Researcher: The target is a PPC domain-containing protein from Clostridium, possibly just one domain of it. The site is built mostly from strands, with some adjoining loops.

Target sequence: MKFRKINSDYVIKMDKGDDLVKEITKLCESENIRGGYFTGIGAISSVKLGWFNPKEKVYETKDIEEYLEITSLVGNVGRLSNGDVLVHNHITLSDRNFNIVGGHLFEGKISLAAEIFLRDLGEELEKSQDPEFHLNFLKL

Starting 72-residue minibinder: MKTIEEVRAFFKKKSLSVRDIIVAKSGDYYFPAFFYPGNIYNFAELDPADGNAFKTKEEAEALAEELKRLLQ

How do they meet?

Modeller: The binder's first strand pairs with the target's backbone at Y59 and T61, while its F35 and I40 rest against target Y59 and F106. All structures and binding effects here are model predictions, not measurements.

Researcher: What does the binder replacement N39E do?

Modeller: Predicted affinity is lower, so N39 stays. On the third strand, it hydrogen-bonds to target K48 and E107 and lies against F106. Glutamate leaves the binder's placement uncertain, perhaps because its charge repels E107.

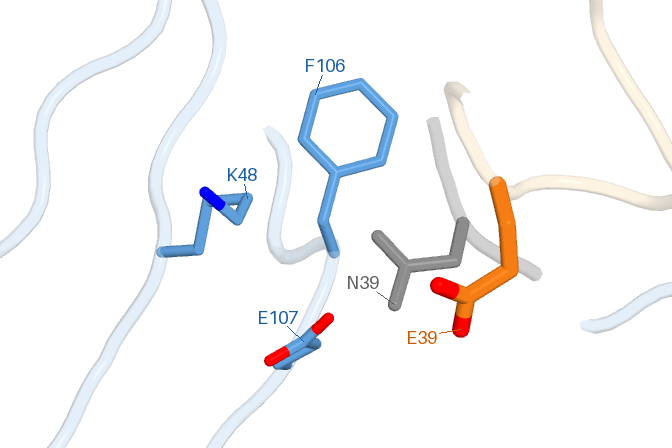
N39E near target K48, F106 and E107, with the old side chain gray, the new one orange and target residues blue. The close-ups each come from a single predicted structure, whose polar contacts are dashed; the text follows the consensus of the predictions, so the two can differ.

Researcher: And V23I/F35I/I40F, one on each strand?

Modeller: Computed binding goes up, making this the best design so far. I23 keeps valine's contacts with target V58 and Y59, and I35 keeps Y59 and F106 but loses L135. F40 trades a backbone bond to K48 and contact with Y59 for packing against K48 and T61, still touching F106.

Elsewhere, binder K14 gains a salt bridge to target D84, D20 replaces R19 in bonding to Q129, and I22 meets Y59, while N39 releases K48 and F106. No single replacement can take the credit.

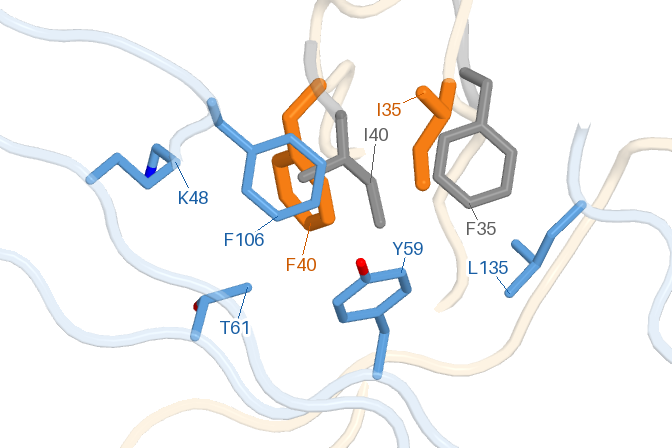
I40F and F35I with target K48, Y59, T61 and F106.

Researcher: What about P37A?

Modeller: The replacement is computed to be favorable and is kept. This loop proline rests on target L86, whereas alanine only grazes L80 and V85 through V87. The contacts don't explain the gain, though removing proline may relax the loop.

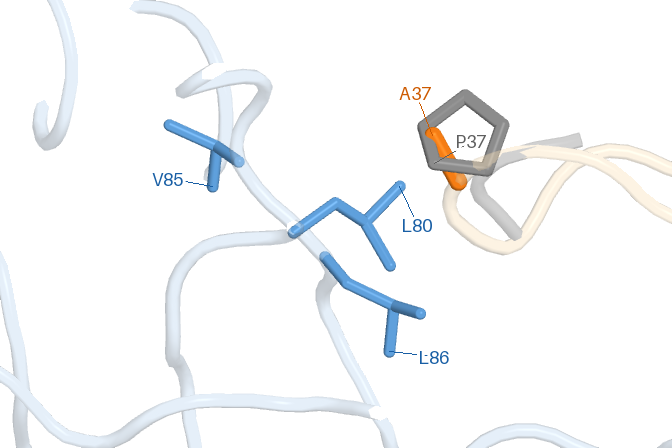
P37A beside target L80, V85 and L86.

Researcher: How does R19M/I22G/A37L/F40Y fare?

Modeller: Predicted affinity is much lower, and no reliable arrangement emerges. Binder R19, in a loop, hardly reaches target H134. Glycine removes the side chain that meets Y59, while leucine and tyrosine add bulk near L86 and F106, so lost packing or crowding could be responsible.

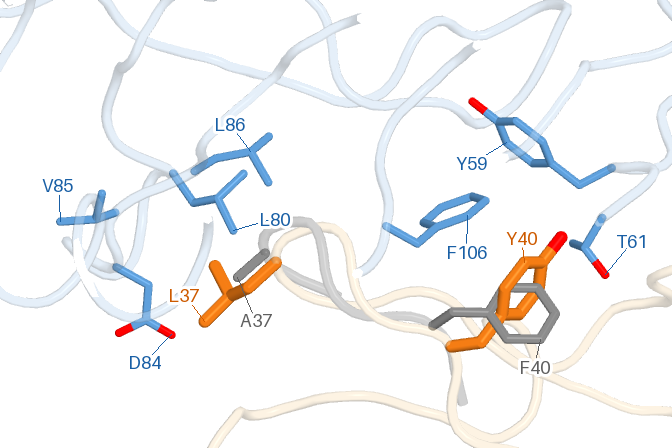
F40Y and A37L with target Y59, T61, L86 and F106.

Researcher: And K14Y/I35F/A37P/F40G?

Modeller: The modelled interface deteriorates sharply, with no dependable docking. Positions 35 and 37 merely regain their starting residues. Likelier causes are losing the first helix's K14 charge opposite target D84, or the F40 ring against K48, T61 and F106.

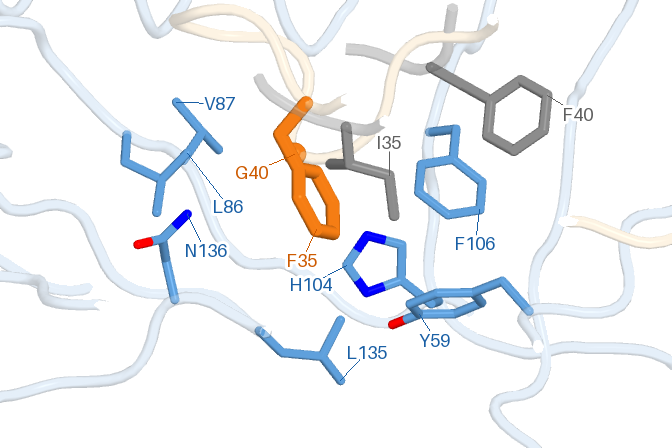
I35F and F40G with target Y59, L86 and F106.

Researcher: What happens with I23V/A24Y/S26D, all on the first strand?

Modeller: Computed binding goes down steeply, and the binder's position becomes unclear. Valine has already paired with the target in the starting design. Tyrosine may crowd the spot where A24 skims target V58 and Y59, or aspartate may suit the neighborhood of T61 poorly.

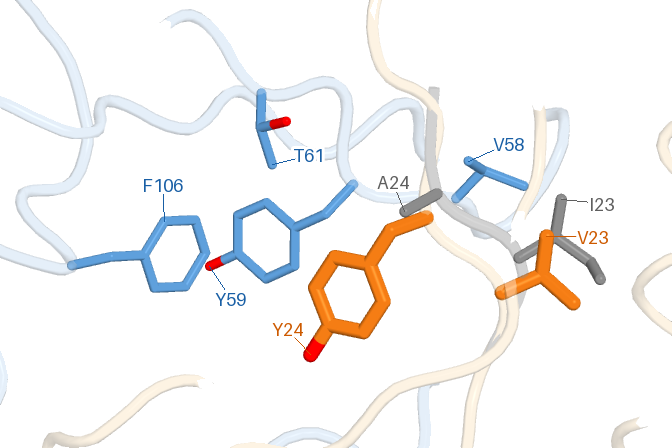
I23V and A24Y with target V58, Y59 and T61.

Researcher: And K14Y/K25Y/F31H?

Modeller: The modelled interaction gets much weaker. Binder Y25 preserves lysine's backbone pairing with target Y59 and T61 and its contact with E60. Y14 swaps the D84 salt bridge for a backbone bond with N82, and H31, on the second strand, loses a faint touch on T61. Removing positive charges near acidic D84 and E60 may contribute.

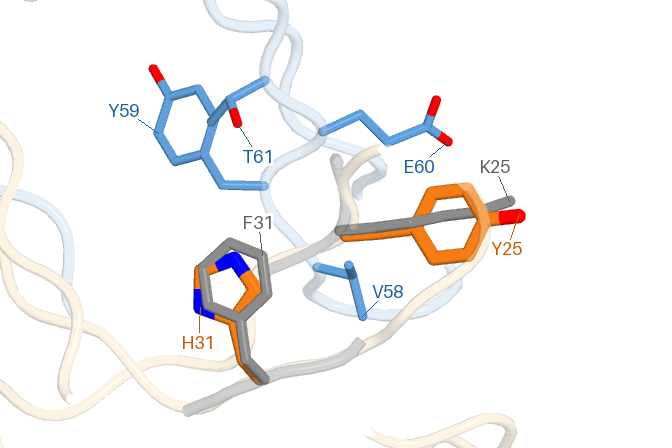
K25Y and F31H with target Y59, E60 and T61.

Researcher: What comes of Y36F/A37E/F40P?

Modeller: It is computed to be strongly unfavorable, with no trustworthy complex. Binder Y36, on the second strand, lies against target L80 and hydrogen-bonds to N82 and D84, but phenylalanine lacks its hydroxyl. Glutamate also brings charge near nonpolar L86, and proline could distort the third strand.

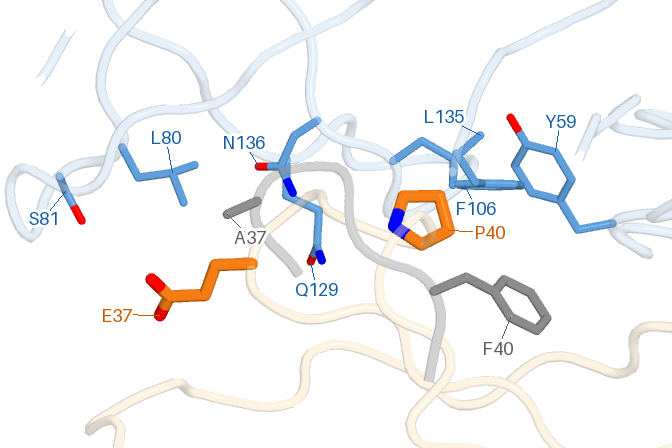
F40P and A37E, overlaid on the earlier pose, with target Y59, L80 and F106.

Researcher: How about K14Y/D20R/K25S/F40V?

Modeller: Predicted affinity is far lower, and the new contacts can't be read reliably. The design removes the charge facing target D84, reverses the loop charge that bonds to Q129, and shortens the side chains against E60 and F106. Any of these could matter.

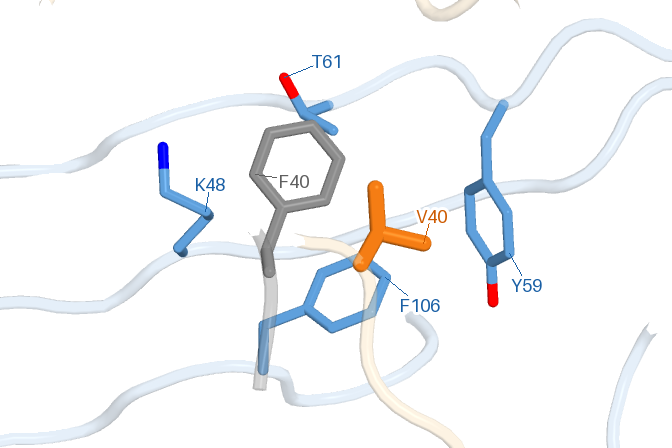
F40V, overlaid on the earlier pose, with target K48, T61 and F106.

Researcher: And G38N?

Modeller: The modelled interface improves, giving a new best design so far. The loop glycine only brushes target L86, V87 and F106. Asparagine nestles against V87 and hydrogen-bonds to H104 and the backbones of V87 and L105. Its small amide, both donor and acceptor, seems well matched to these polar groups.

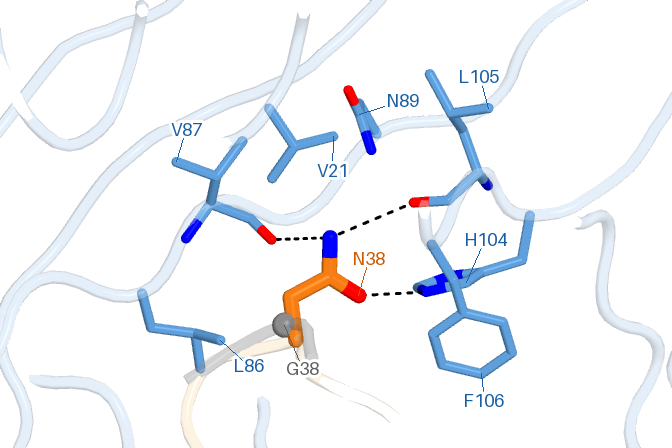
G38N with target V87, H104 and L105.

Researcher: What does D20E/A24K/N38Y give?

Modeller: Computed binding goes down a long way, leaving the docking unresolved. Tyrosine probably cannot reproduce binder N38's bonds to target V87, H104 and L105. The longer side chains near Q129 and V58 may also interfere.

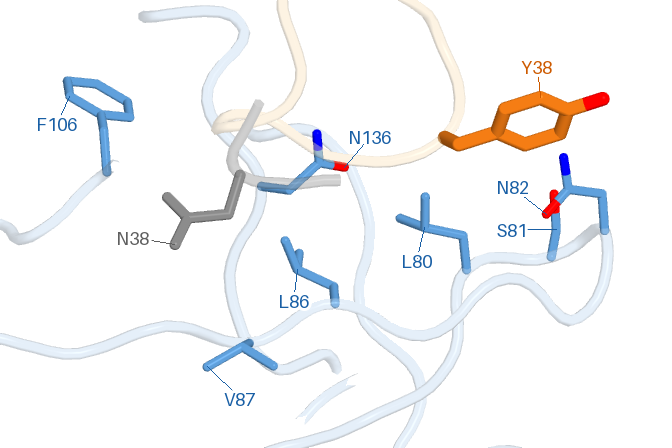
N38Y, overlaid on the earlier pose, with target L86, V87 and F106.

Researcher: And K25Q/A37F/N38H/F40N?

Modeller: The modelled interaction gets far weaker, without a credible placement. The binder loses a charge beside target E60, the amide bonded to H104 and the ring against F106, while gaining bulk near L86. These effects can't be separated.

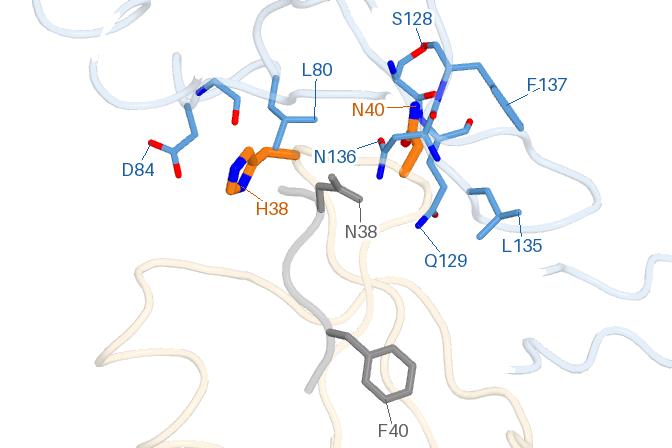
N38H and F40N, overlaid on the earlier pose, with target L80, D84 and L135.

Researcher: How does I22Q/Y30F/F40R compare?

Modeller: Predicted affinity is considerably lower, and the complex is poorly defined. Binder Y30, which touches target V58 from the second strand, loses only its hydroxyl. Putting polar glutamine against Y59, and arginine beside F106 and positive K48, looks more disruptive.

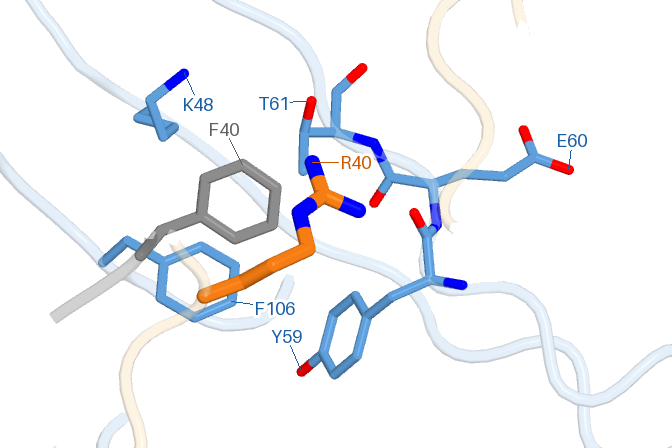
F40R, overlaid on the earlier pose, with target K48, T61 and F106.

Researcher: What about I23S/Y36I/N38M?

Modeller: The modelled interface deteriorates badly, and no binding mode is convincing. Serine offers target V58 less nonpolar surface, while isoleucine and methionine lack the polar groups that bond near D84 and H104. The losses plausibly add up.

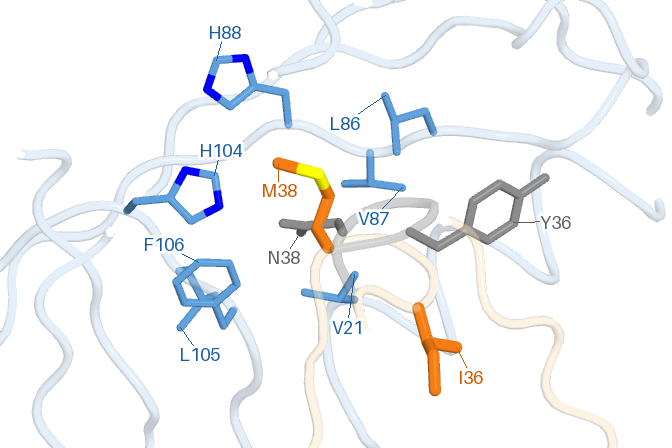
N38M and Y36I with target L86, V87, H104 and L105.

Researcher: And R19D/A24G/S26Q?

Modeller: Predicted affinity is higher, and all three carry forward. Binder positions 19 and 24 stay marginal, near target H134 and V58/Y59 respectively. Where serine just brushes T61, the longer glutamine lies against it and hydrogen-bonds to T61 and D63. That is a plausible cause, though it isn't isolated. Binder N38 also gains contact with F106, while F40 leaves K48.

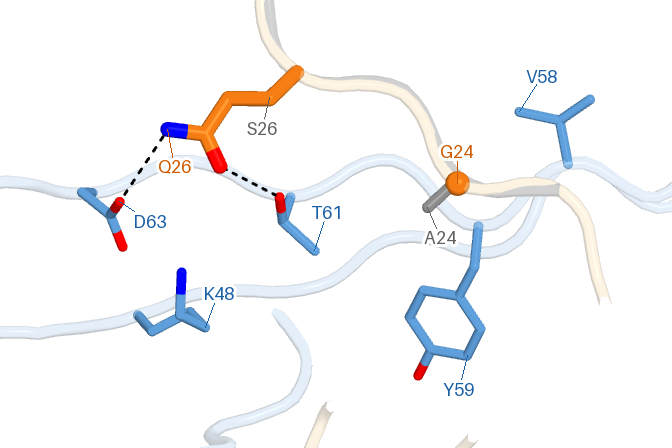
S26Q and A24G with target V58, Y59, T61 and D63.

Researcher: What follows from D20H/A37Y/N38H?

Modeller: Computed binding goes down substantially despite new contacts. Binder Y37 reaches target T25, D84 and V85 and bonds to E29. H38 meets V21 and L86 and bonds to the V87 and H88 backbones, but loses H104, L105 and F106. H20 loses the Q129 bond. The new contacts apparently don't compensate for those lost.

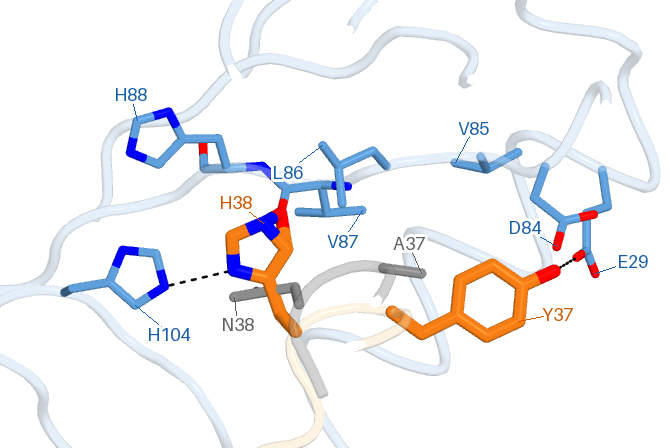
N38H and A37Y with target E29, D84, V87 and H88.

Researcher: And D20T/I22M/N42S/N52G?

Modeller: The modelled interaction gets stronger, so this becomes the best design so far. Binder T20 keeps the hydrogen bond to target Q129, and M22 still covers Y59. Position 42, on the third strand, and position 52, in a loop, make no lasting target contact before or after. The contacts leave this gain unexplained.

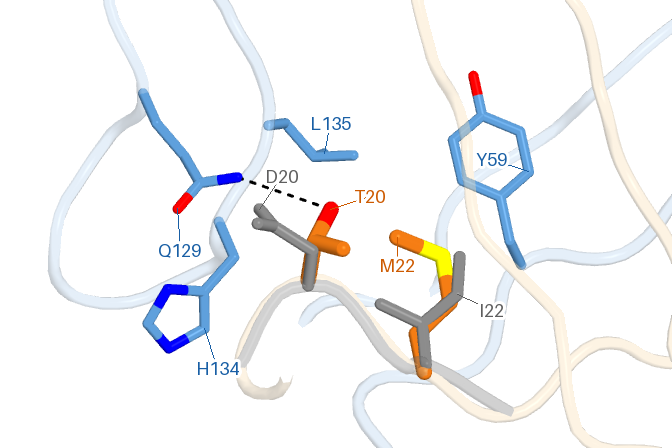
D20T and I22M with target Y59 and Q129.

Researcher: What does Y36M do?

Modeller: It is computed to be highly unfavorable. Methionine retains neither tyrosine's packing on target L80 and D84 nor its bonds to N82 and D84. Binder K14 also loses D84, T20 loses Q129, and N38 loses H104 while gaining a bond to T25. This suggests that Y36 steadies the wider interface.

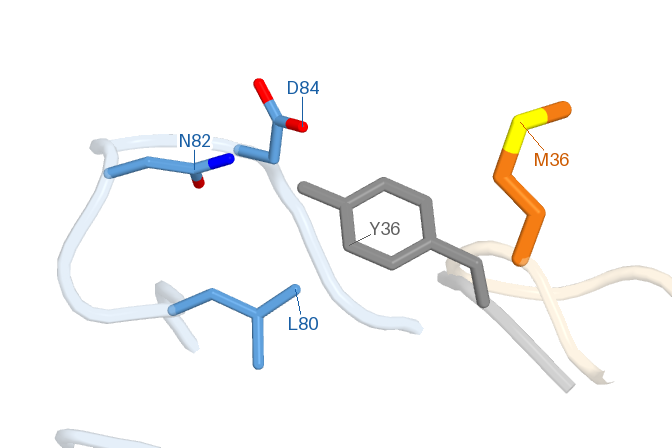
Y36M with target L80, N82 and D84.

Researcher: Which design is best overall?

Modeller: The one combining V23I/F35I/I40F, P37A, G38N, R19D/A24G/S26Q and D20T/I22M/N42S/N52G. Its predicted affinity is far higher than the starting design's, and its interface is modelled with confidence.

Final sequence: MKTIEEVRAFFKKKSLSVDTIMIGKQGDYYFPAFIYANNFYSFAELDPADGGAFKTKEEAEALAEELKRLLQ

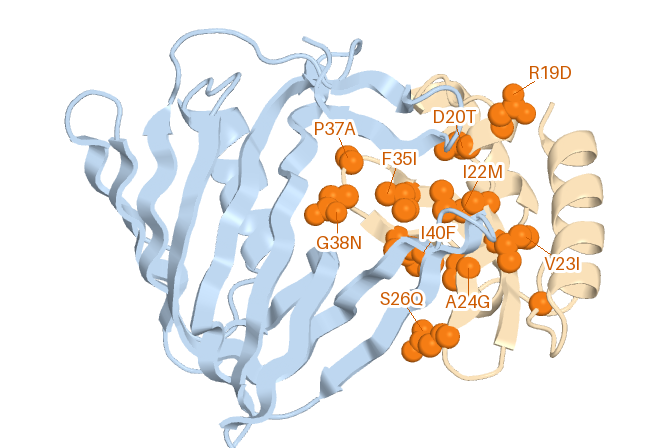
The final complex, with the target pale blue, the binder pale orange and side chains that differ from the start as orange spheres.

Researcher: So what does this target want from a binder?

Modeller: The predictions favor a strand paired through binder positions 23 and 25 with target Y59 and T61. Around it, they favor nonpolar M22, I23, I35 and F40 covering target V58, Y59 and F106.

Single replacements support tyrosine at binder position 36 for target L80, N82 and D84, alanine over proline at 37, and asparagine at 38 for V87, H104 and L105. With less direct evidence, the predictions favor binder K14 opposite target D84, a small hydrogen-bonding residue at 20 for Q129, and Q26 reaching T61 and D63. Binder K57, on the second helix, adds a salt bridge to target E56.

They disfavor methionine at binder position 36 and, in the starting design, glutamate at 39. Bulk at 24, 37 or 38 and replacing F40 also look risky, although those changes only appear alongside others.